User: The target is a site-specific DNA-methyltransferase (adenine-specific) from Pseudomonadota.

Target sequence: MTKTASARLVLQDVVFVRNKLETEVGHIEWRLYWILAVVFLRSVGHVLDKVDGSNDLDLKKEANALFKSWQIGNEHEIFRSFIDCERNSILKEYESDMSEGPVPVLINLKNKAGCDVIQQVLIEENIYRPMTSGVYEGEDGRTLIDEAISWWESQLDKLDRVDAGQPG

Starting minibinder: MSEEEEEAEAEETLRRLSPESLEKVEAAFEEVEERLERIRRRRGRFEAINVTIPVDSADDEDLDEEALREIARAMAVLLVARLRRR

Here is the predicted structure of the unmutated complex.
């Protein structure tokens, strides 16, 4: 019944992959889940156009109008600077703005005699993975995926409201 | 050495501290967890986390530099183990 059903199925897969990024997975698996999430996030728009829009000309025209509106405005920065940009970087150059570096923690023990012992430990994997450059520098990639999911839900809700059947 | 054996040795080493100092270690672990969560929520730029633990109890006066270094290494092991269980 939903006009955007196929696009929403892809978005459900983004949510699944996003949840895997919260589990304790190895470095390679984390990178692969990140790639999948980014690819699927961009694919929502392609599936909307090519599958949901294939048999619904009014939907296709409305989706194209929305796409043009995403080219400007602060509220659509997530599409331009993350959903589209990160996916292109991965698929065309196999590069990502996602951080791979650890967070150093320095443990300093100090006694009354002035003895001062310092131990460093590097905290890796599933603790903090910030974007290293661009508009979203410093933001954890998982938080950014959550923002992108919410943005897509909002856009798809607009398209489903033709007869006020499903308010956002 | 297995992770379980390393953690057990680290716990034994940490228990060389007085109860007063052990309370400070627990507070430091909680501070690291809070700071990491704040970084995760993008509260600031990516940066190192520094915690300083004063080992000032009279019951800890016989701990020399070598003992403190062994204890600091044990803390690192236990911190990693603690964070992995989240």
């Amino acid at each position: 019944m939903t006009k955007t059903a196929s696009a929403r199925l892809v978005l459900q897969d983004v949510v699944f992959v996003r949840n895997k990024l919260e589990t304790e997975v190895g470095h390679i698996e984390w990178r692969l889940y990140w790639i999948l999430a980014v690819v699927f996030l961009r694919s929502v728009g392609h599936v909307l156009d090519k599958v949901d829009g294939s048999n619904d000309l009014d939907l296709k025209k409305e989706a194209n109008a929305l796409f043009k509106s995403w080219q400007i405005g602060n509220e659509h920065e997530i599409f331009r600077s993350f959903i589209d940009c990160e996916r292109n970087s991965i698929l065309k150059e196999y590069e990502s703005d996602m951080s791979e570096g650890p967070v150093p923690v320095l443990i300093n023990l100090k006694n009354k005699a002035g003895c001062d012992v310092i131990q460093q430990v590097l905290i890796e994997e599933n603790i903090y993975r910030p974007m290293t450059s661009g508009v979203y520098e410093g933001e954890d990639g998982r938080t950014l995926i959550d923002e992108a999911i919410s943005w897509w839900e909002s856009q798809l809700d607009k398209l489903d409201r033709v007869d006020a059947g499903q308010p956002g | 050495m297995s992770e379980e054996e390393e953690e057990a040795e680290a716990e034994e080493t940490l228990r060389r501290l007085s109860p007063e100092s052990l309370e400070k270690v627990e507070a430091a672990f909680e501070e690291v967890e809070e700071r990491l969560e704040r970084i995760r929520r993008r509260r600031g730029r990516f940066e190192a986390i520094n915690v300083t633990i004063p080992v000032d109890s009279a019951d800890d006066e016989d701990l020399d530099e070598e003992a403190l270094r062994e204890i600091a290494r044990a803390m690192a092991v236990l911190l990693v183990a603690r964070l992995r269980r989240r």

Advisor: All structures and binding effects here are computed rather than measured, so they may be mistaken.

User: The first round mutates the binder: R to F at position 40, F to R at 46 and P to E at 54. Does that help or harm binding?

Advisor: It is predicted to help. On the binder's second helix, R40 meets only target Y128, whereas F40 also reaches V103, R129 and P130, a largely nonpolar patch that plausibly suits a ring. Loop residue R46 gives up target V103 and just grazes S99, while strand residue E54 settles against target N111 and K112. All three carry forward, with no way to divide the credit.

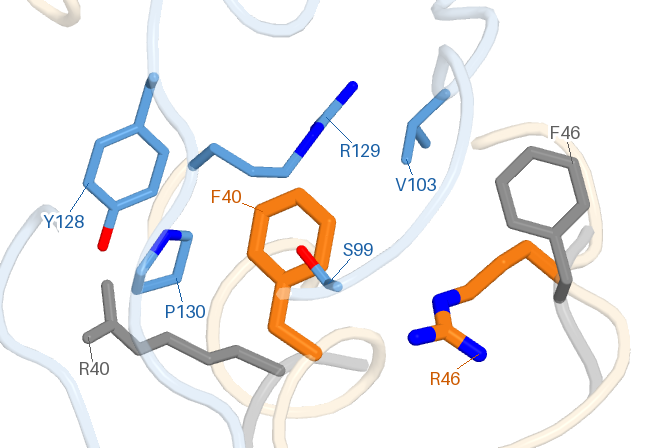
Positions 40 (R to F) and 46 (F to R) near target S99, V103 and Y128 to P130, with old side chains gray, new ones orange and target residues blue. Each close-up shows one of several predicted models, with close polar atoms joined by dashes; some don't hold up in repeat predictions, and the text doesn't count them.

User: Keep, cut or indifferent: A to Y at 48, E to Q at 54 and R to L at 73?

Advisor: Indifferent; predicted binding is flat. Y48 adds target L106 to alanine's contact with P104, but uncharged Q54 loses target K112. On the third helix, position 73 skims target Q119 either way. The working design stays.

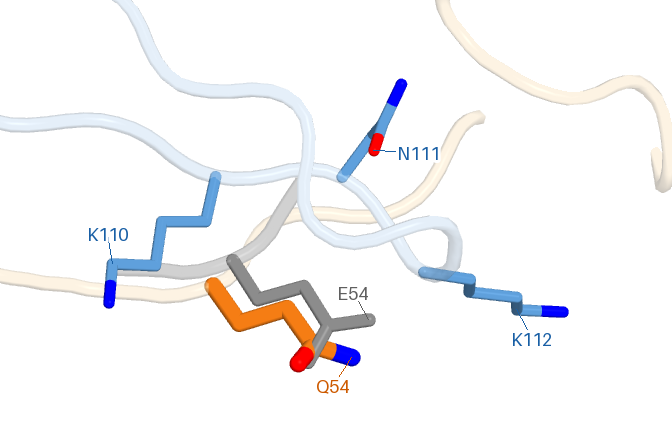
E to Q at 54, beside target K110, N111 and K112.

User: After E to G at 37, E to K at 54 and R to M at 69, how well does it bind?

Advisor: About as well as before, by prediction, so none is kept. G37 sheds a marginal contact with target Y128, and M69 meets target V117 as arginine does. K54 holds target N111 but leaves K112, suggesting that the charge at 54 matters little.

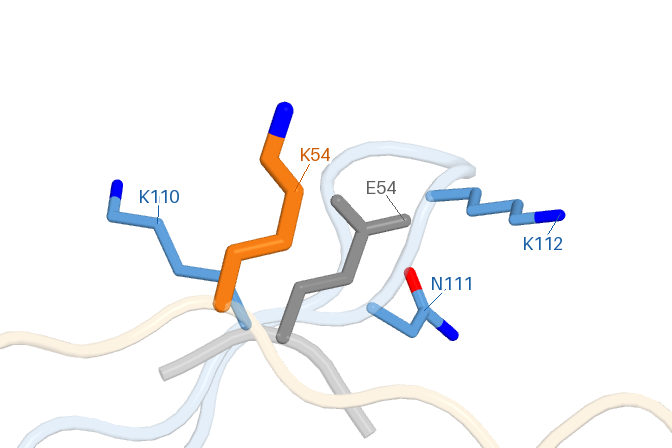
E to K at 54, beside target K110, N111 and K112.

User: With E to A at 4, R to K at 42 and R to K at 84, is binding tighter than the working design's?

Advisor: No, it is modelled as just as tight, and nothing carries forward. Positions 4 and 42 lie off the interface. On the third helix, K84 still touches target I127 but loses arginine's hydrogen bond to the N126 backbone, which seems dispensable.

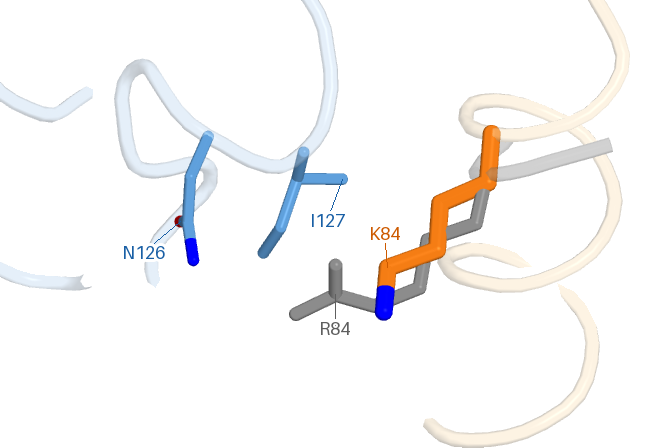
R to K at 84, beside target N126 and I127.

User: What follows from I to L at 49, V to T at 51 and L to D at 68?

Advisor: No change in predicted binding, so the working design stands. L49 and T51 preserve the strand's backbone hydrogen bonds to target P104, L106 and N108. On the third helix, D68 loses target K110 and C115 but gains L109 and a hydrogen bond to N111, perhaps an even trade.

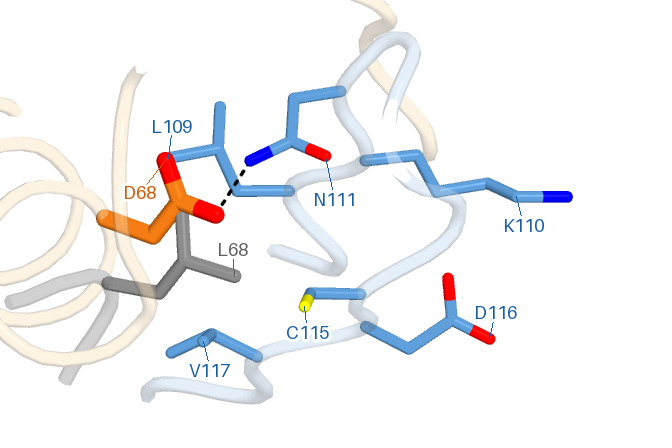
L to D at 68, among target L109 to N111 and C115 to V117.

User: Does affinity improve with R to F at 41 and I to L at 53?

Advisor: Yes, predicted affinity improves, and both join the working design. On the second helix, F41 swaps a salt bridge with target E137 for broad contact with P130, T132, E137 and G138. Burying a ring may be worth more than an exposed charge pair. L53 retains its strand pairing and its contact with target L109. Binder R46 also now hydrogen-bonds to the backbone of target D97 and G101, so the gain may have several sources.

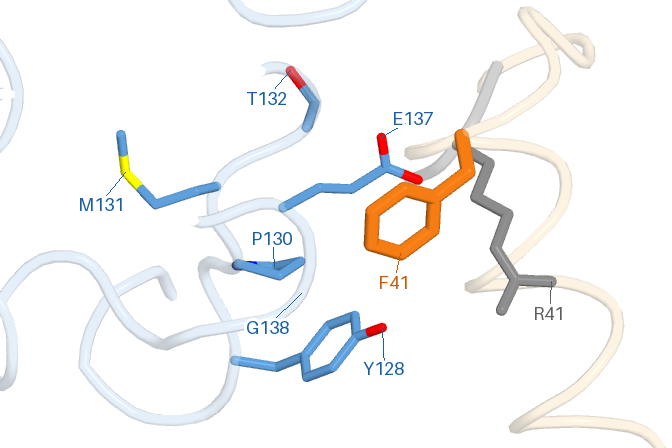
R to F at 41, near target Y128, P130 to T132, E137 and G138.

User: Do L to M at 68 and R to L at 73 help or harm?

Advisor: They are predicted to harm, and are dropped. M68 keeps leucine's partners and adds target L109, while L73 still skims Q119, so these contacts don't explain it. Elsewhere, binder R46 loses its bond to target D97, which may contribute.

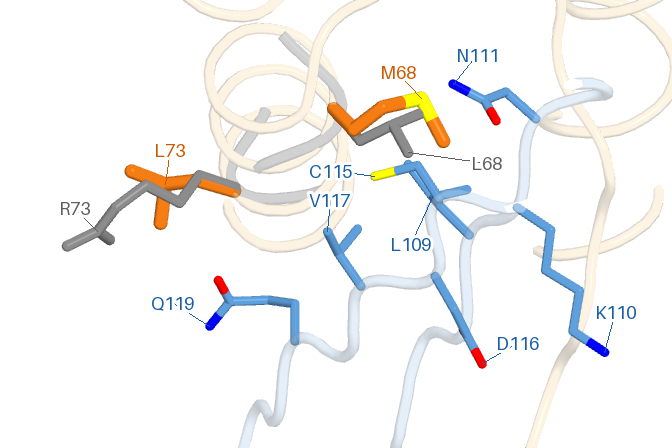
L to M at 68 and R to L at 73, near target L109 to N111, C115 to V117 and Q119.

User: What's your call on R to K at 46, E to V at 47 and V to M at 80?

Advisor: Cut; predicted binding worsens sharply. R46 bonds to target D97 and G101 and lies against E100 and V103, yet K46 holds none of them. Arginine's branched tip can donate hydrogen bonds in a way lysine apparently cannot match here. V47 remains peripheral, and M80's new contacts with target V121 and I123 don't rescue the set.

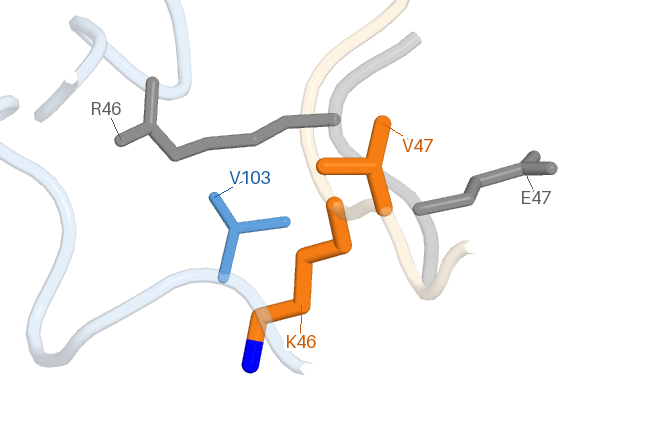
R to K at 46 and E to V at 47, near target V103.

User: How does it bind after E to K at 65, R to K at 73 and A to R at 76?

Advisor: It is expected to bind less well, so these third-helix mutations are discarded. K65 adds target V117, R76 adds Q119, and K73 stays marginal. However, binder L79 leaves target V105, while R46 loses D97 and sits near the like-charged R129. A bulky residue at 76 may shift how the helix sits.

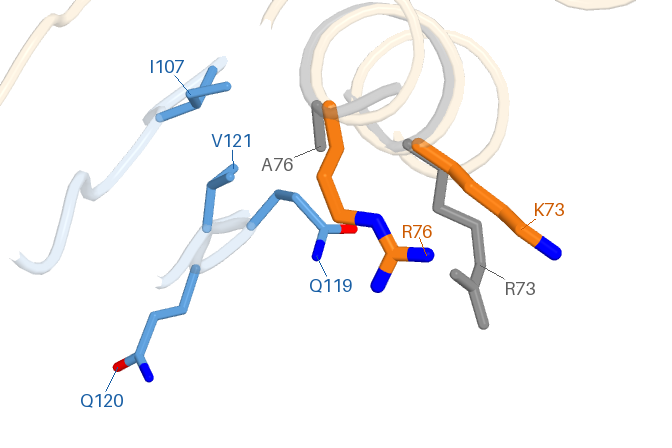
A to R at 76 and R to K at 73, near target I107 and Q119 to V121.

User: Do F to V at 41, N to K at 50 and L to E at 68 make binding tighter?

Advisor: No, it is modelled as less tight, and they are set aside. The smaller V41 no longer reaches target G138. K50 still meets target L106, and E68 hydrogen-bonds to N111 but loses K110 and C115. Since aspartate at 68 is tolerated earlier, I suspect the missing ring, though binder D56 also loses its salt bridge to target K112.

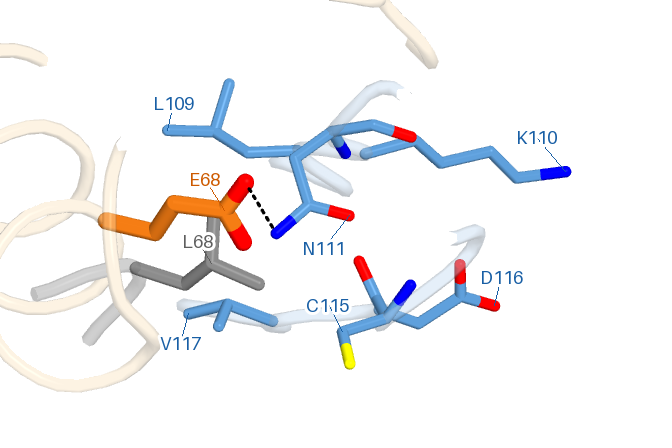
L to E at 68, among target L109 to N111 and C115 to V117.

User: What is the consequence of L to I at 53, E to N at 54 and A to P at 72?

Advisor: Predicted binding weakens, so the working design stays. I53 pairs as leucine does, but N54 loses target K112, and binder D56 loses its salt bridge to that same lysine. P72 keeps target L109 and Q119, yet proline lacks the backbone hydrogen a helix needs and may distort it.

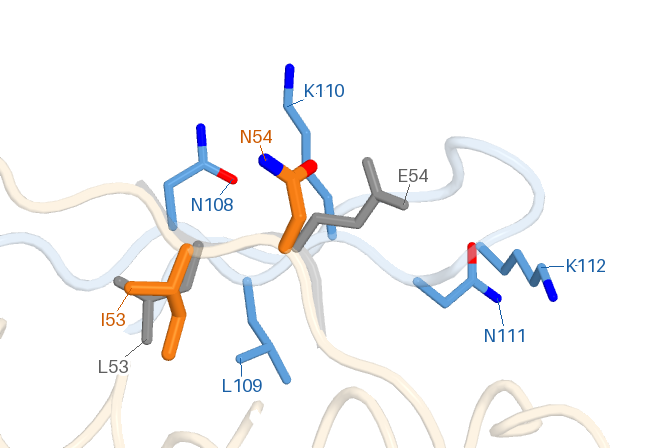
L to I at 53 and E to N at 54, along target N108 to K112.

User: Is affinity improved by R to G at 46, L to F at 53 and D to E at 56?

Advisor: No, predicted affinity drops, and none is kept. F53 maintains the strand pairing and E56 the salt bridge to target K112. G46 has no side chain to hold the target's D97 to G101 loop, making it the likeliest cause.

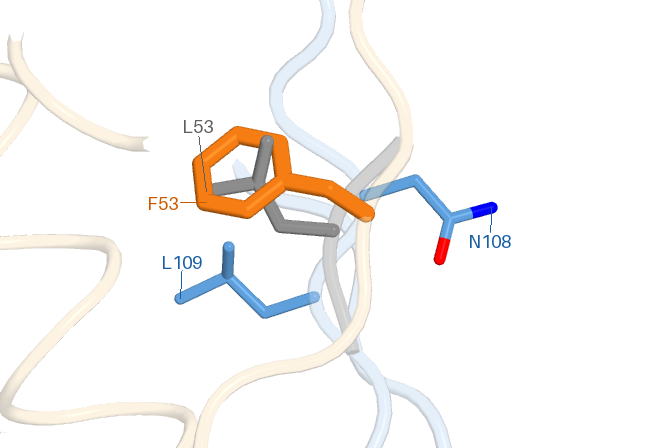
L to F at 53, beside target N108 and L109.

User: Help or harm: R to A at 46, V to S at 51 and T to W at 52?

Advisor: Harm, by prediction, so they are dropped. A46 retains only target V103. S51 stays paired but loses target I107, which valine and threonine both reach, and W52 loses K110. Any of these losses could contribute.

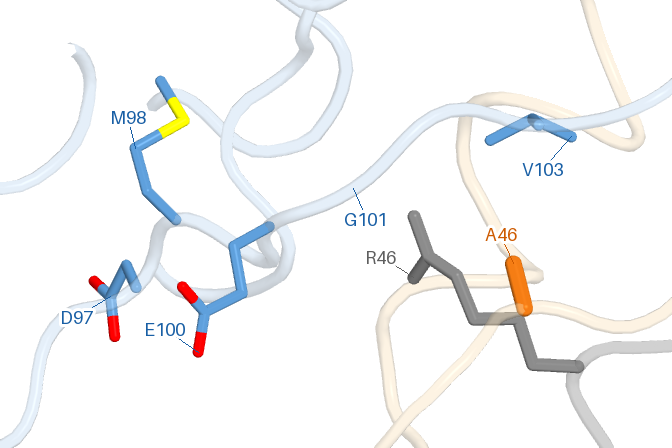
R to A at 46, near target D97, M98, E100, G101 and V103.

User: Would you keep E to F at 37, I to R at 39 and R to V at 84?

Advisor: Cut them; predicted binding is far worse. On the second helix, R39 abandons isoleucine's nonpolar contact with target V103. F37 reaches target G138 while binder F41 loses both G138 and E137, as though the rings compete. V84 still meets target I127.

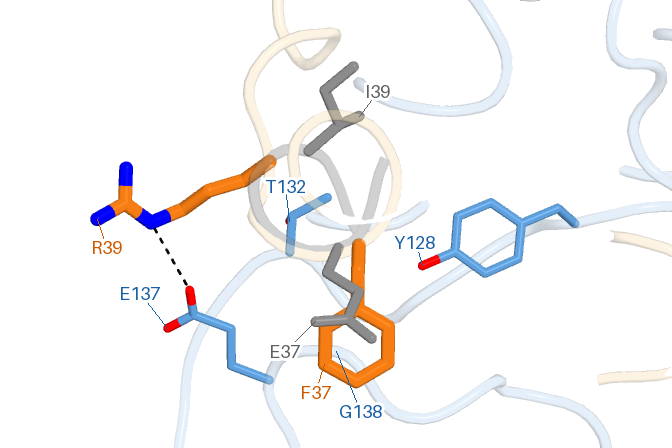
E to F at 37 and I to R at 39, with target Y128, T132, E137 and G138.

User: How does it fare with F to M at 40, I to T at 49 and L to F at 83?

Advisor: It is predicted to bind less well, so all are rejected. F40 covers target M98, Y128, P130 and T132, whereas M40 meets just S99 and P130. T49 keeps its backbone bonds but loses target V103 and V105, and F83 exchanges I127 for Y128. Thinner hydrophobic coverage is a plausible cause.

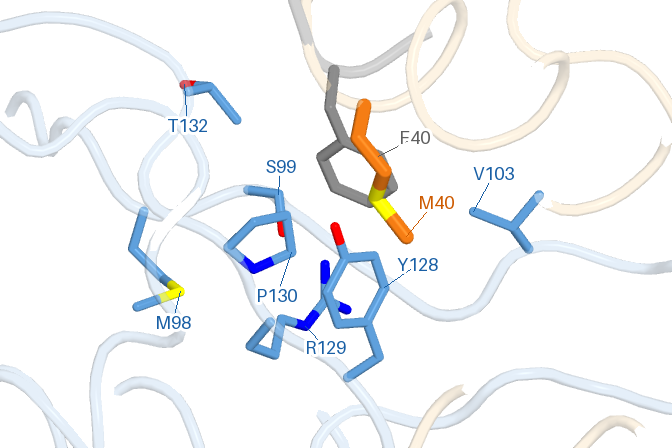
F to M at 40, near target M98, S99, V103, Y128 to P130 and T132.

User: Does it bind more tightly with L to E at 36, R to E at 46 and R to G at 73?

Advisor: No, it is modelled as binding far less tightly, and none carries forward. E36 keeps target Y128 but leaves nonpolar V103. E46 loses hold of the target loop, whose acidic D97 and E100 may repel it. G73 stays marginal, though glycine could loosen the helix.

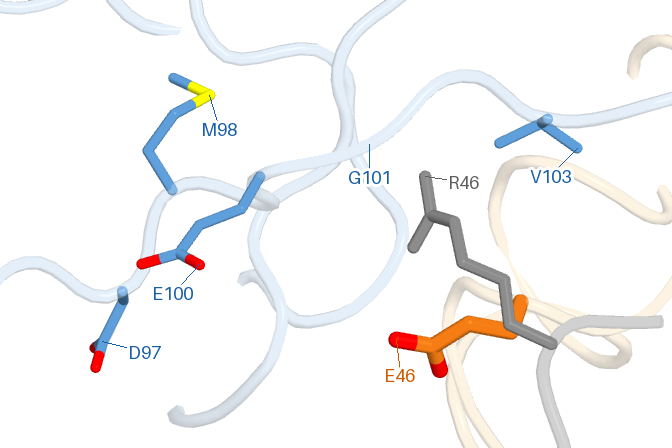
R to E at 46, near target D97, M98, E100, G101 and V103.

User: What effect do E to Q at 47, A to S at 72 and A to V at 76 have?

Advisor: Binding is expected to weaken, so the working design stands. Q47 and S72 keep their predecessors' contacts, and V76 adds target Q119. As with arginine at 76, binder L79 leaves target V105 and R46 loses D97, hinting that this spot has little spare room.

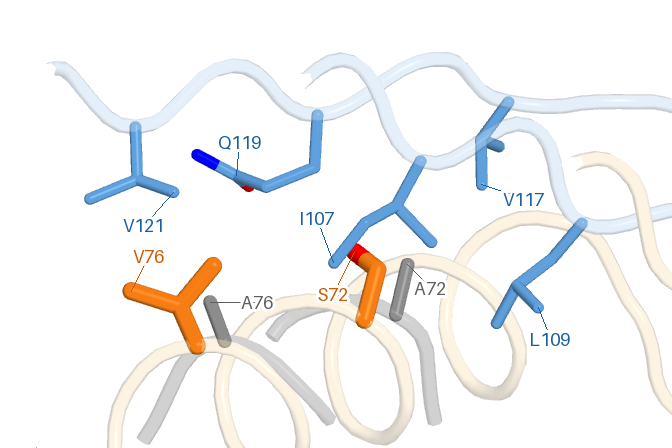
A to S at 72 and A to V at 76, facing target I107, L109, V117, Q119 and V121.

User: Does affinity improve with R to H at 42, R to G at 43 and R to E at 73?

Advisor: Yes, predicted affinity improves, and all three are kept. Loop positions 42 and 43 have no lasting target contact before or after, and E73 only brushes target Q119, so the contacts don't explain the gain. Reduced positive charge or a more relaxed loop is only a guess.

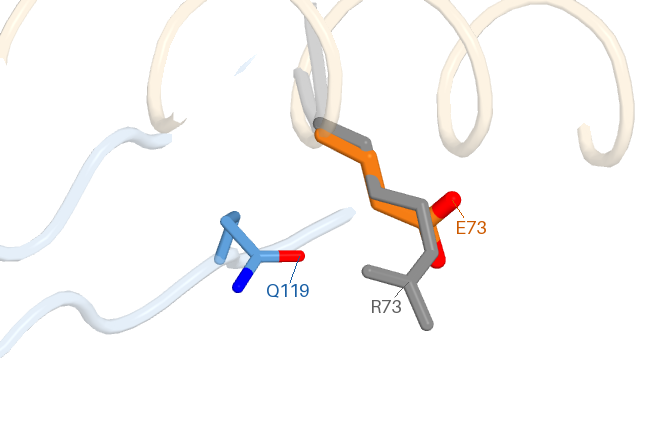
R to E at 73, beside target Q119.

User: Which design is best overall, and what does this target want?

Advisor: The best carries F40, F41, H42, G43, R46, L53, E54 and E73, and is predicted to bind far better than the start.

Its sequence: MSEEEEEAEAEETLRRLSPESLEKVEAAFEEVEERLERIFFHGGRREAINVTLEVDSADDEDLDEEALREIAEAMAVLLVARLRRR

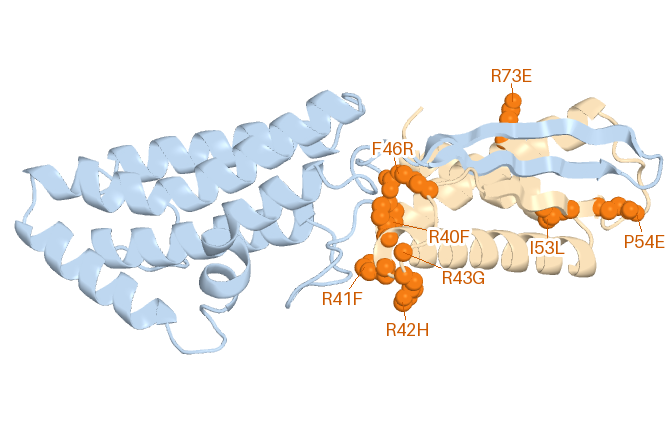
The final complex, with the target pale blue, the binder pale orange and side chains that differ from the start as orange spheres.

The predictions favor a binder strand at 49 to 55 paired with target P104 to K110, with nonpolar side chains at 49 and 53 and a side chain at 51 that reaches target I107. They favor phenylalanines at 40 and 41 around target P130 and T132, hydrophobic residues at 36 and 39 against target V103, and arginine at 46 bonding to the backbone of target D97 and G101. On the third helix, they favor alanines at 72 and 76, with nonpolar 71, 75, 79, 80 and 83 covering the target's hydrophobic residues from V105 to I127.

Positions 54 and 68 seem to allow some variety. Although the mutations are only tested in groups, the predictions argue against replacing R46, shrinking either ring, charging 36 or 39, putting bulk at 37 or 76, or placing proline in the third helix.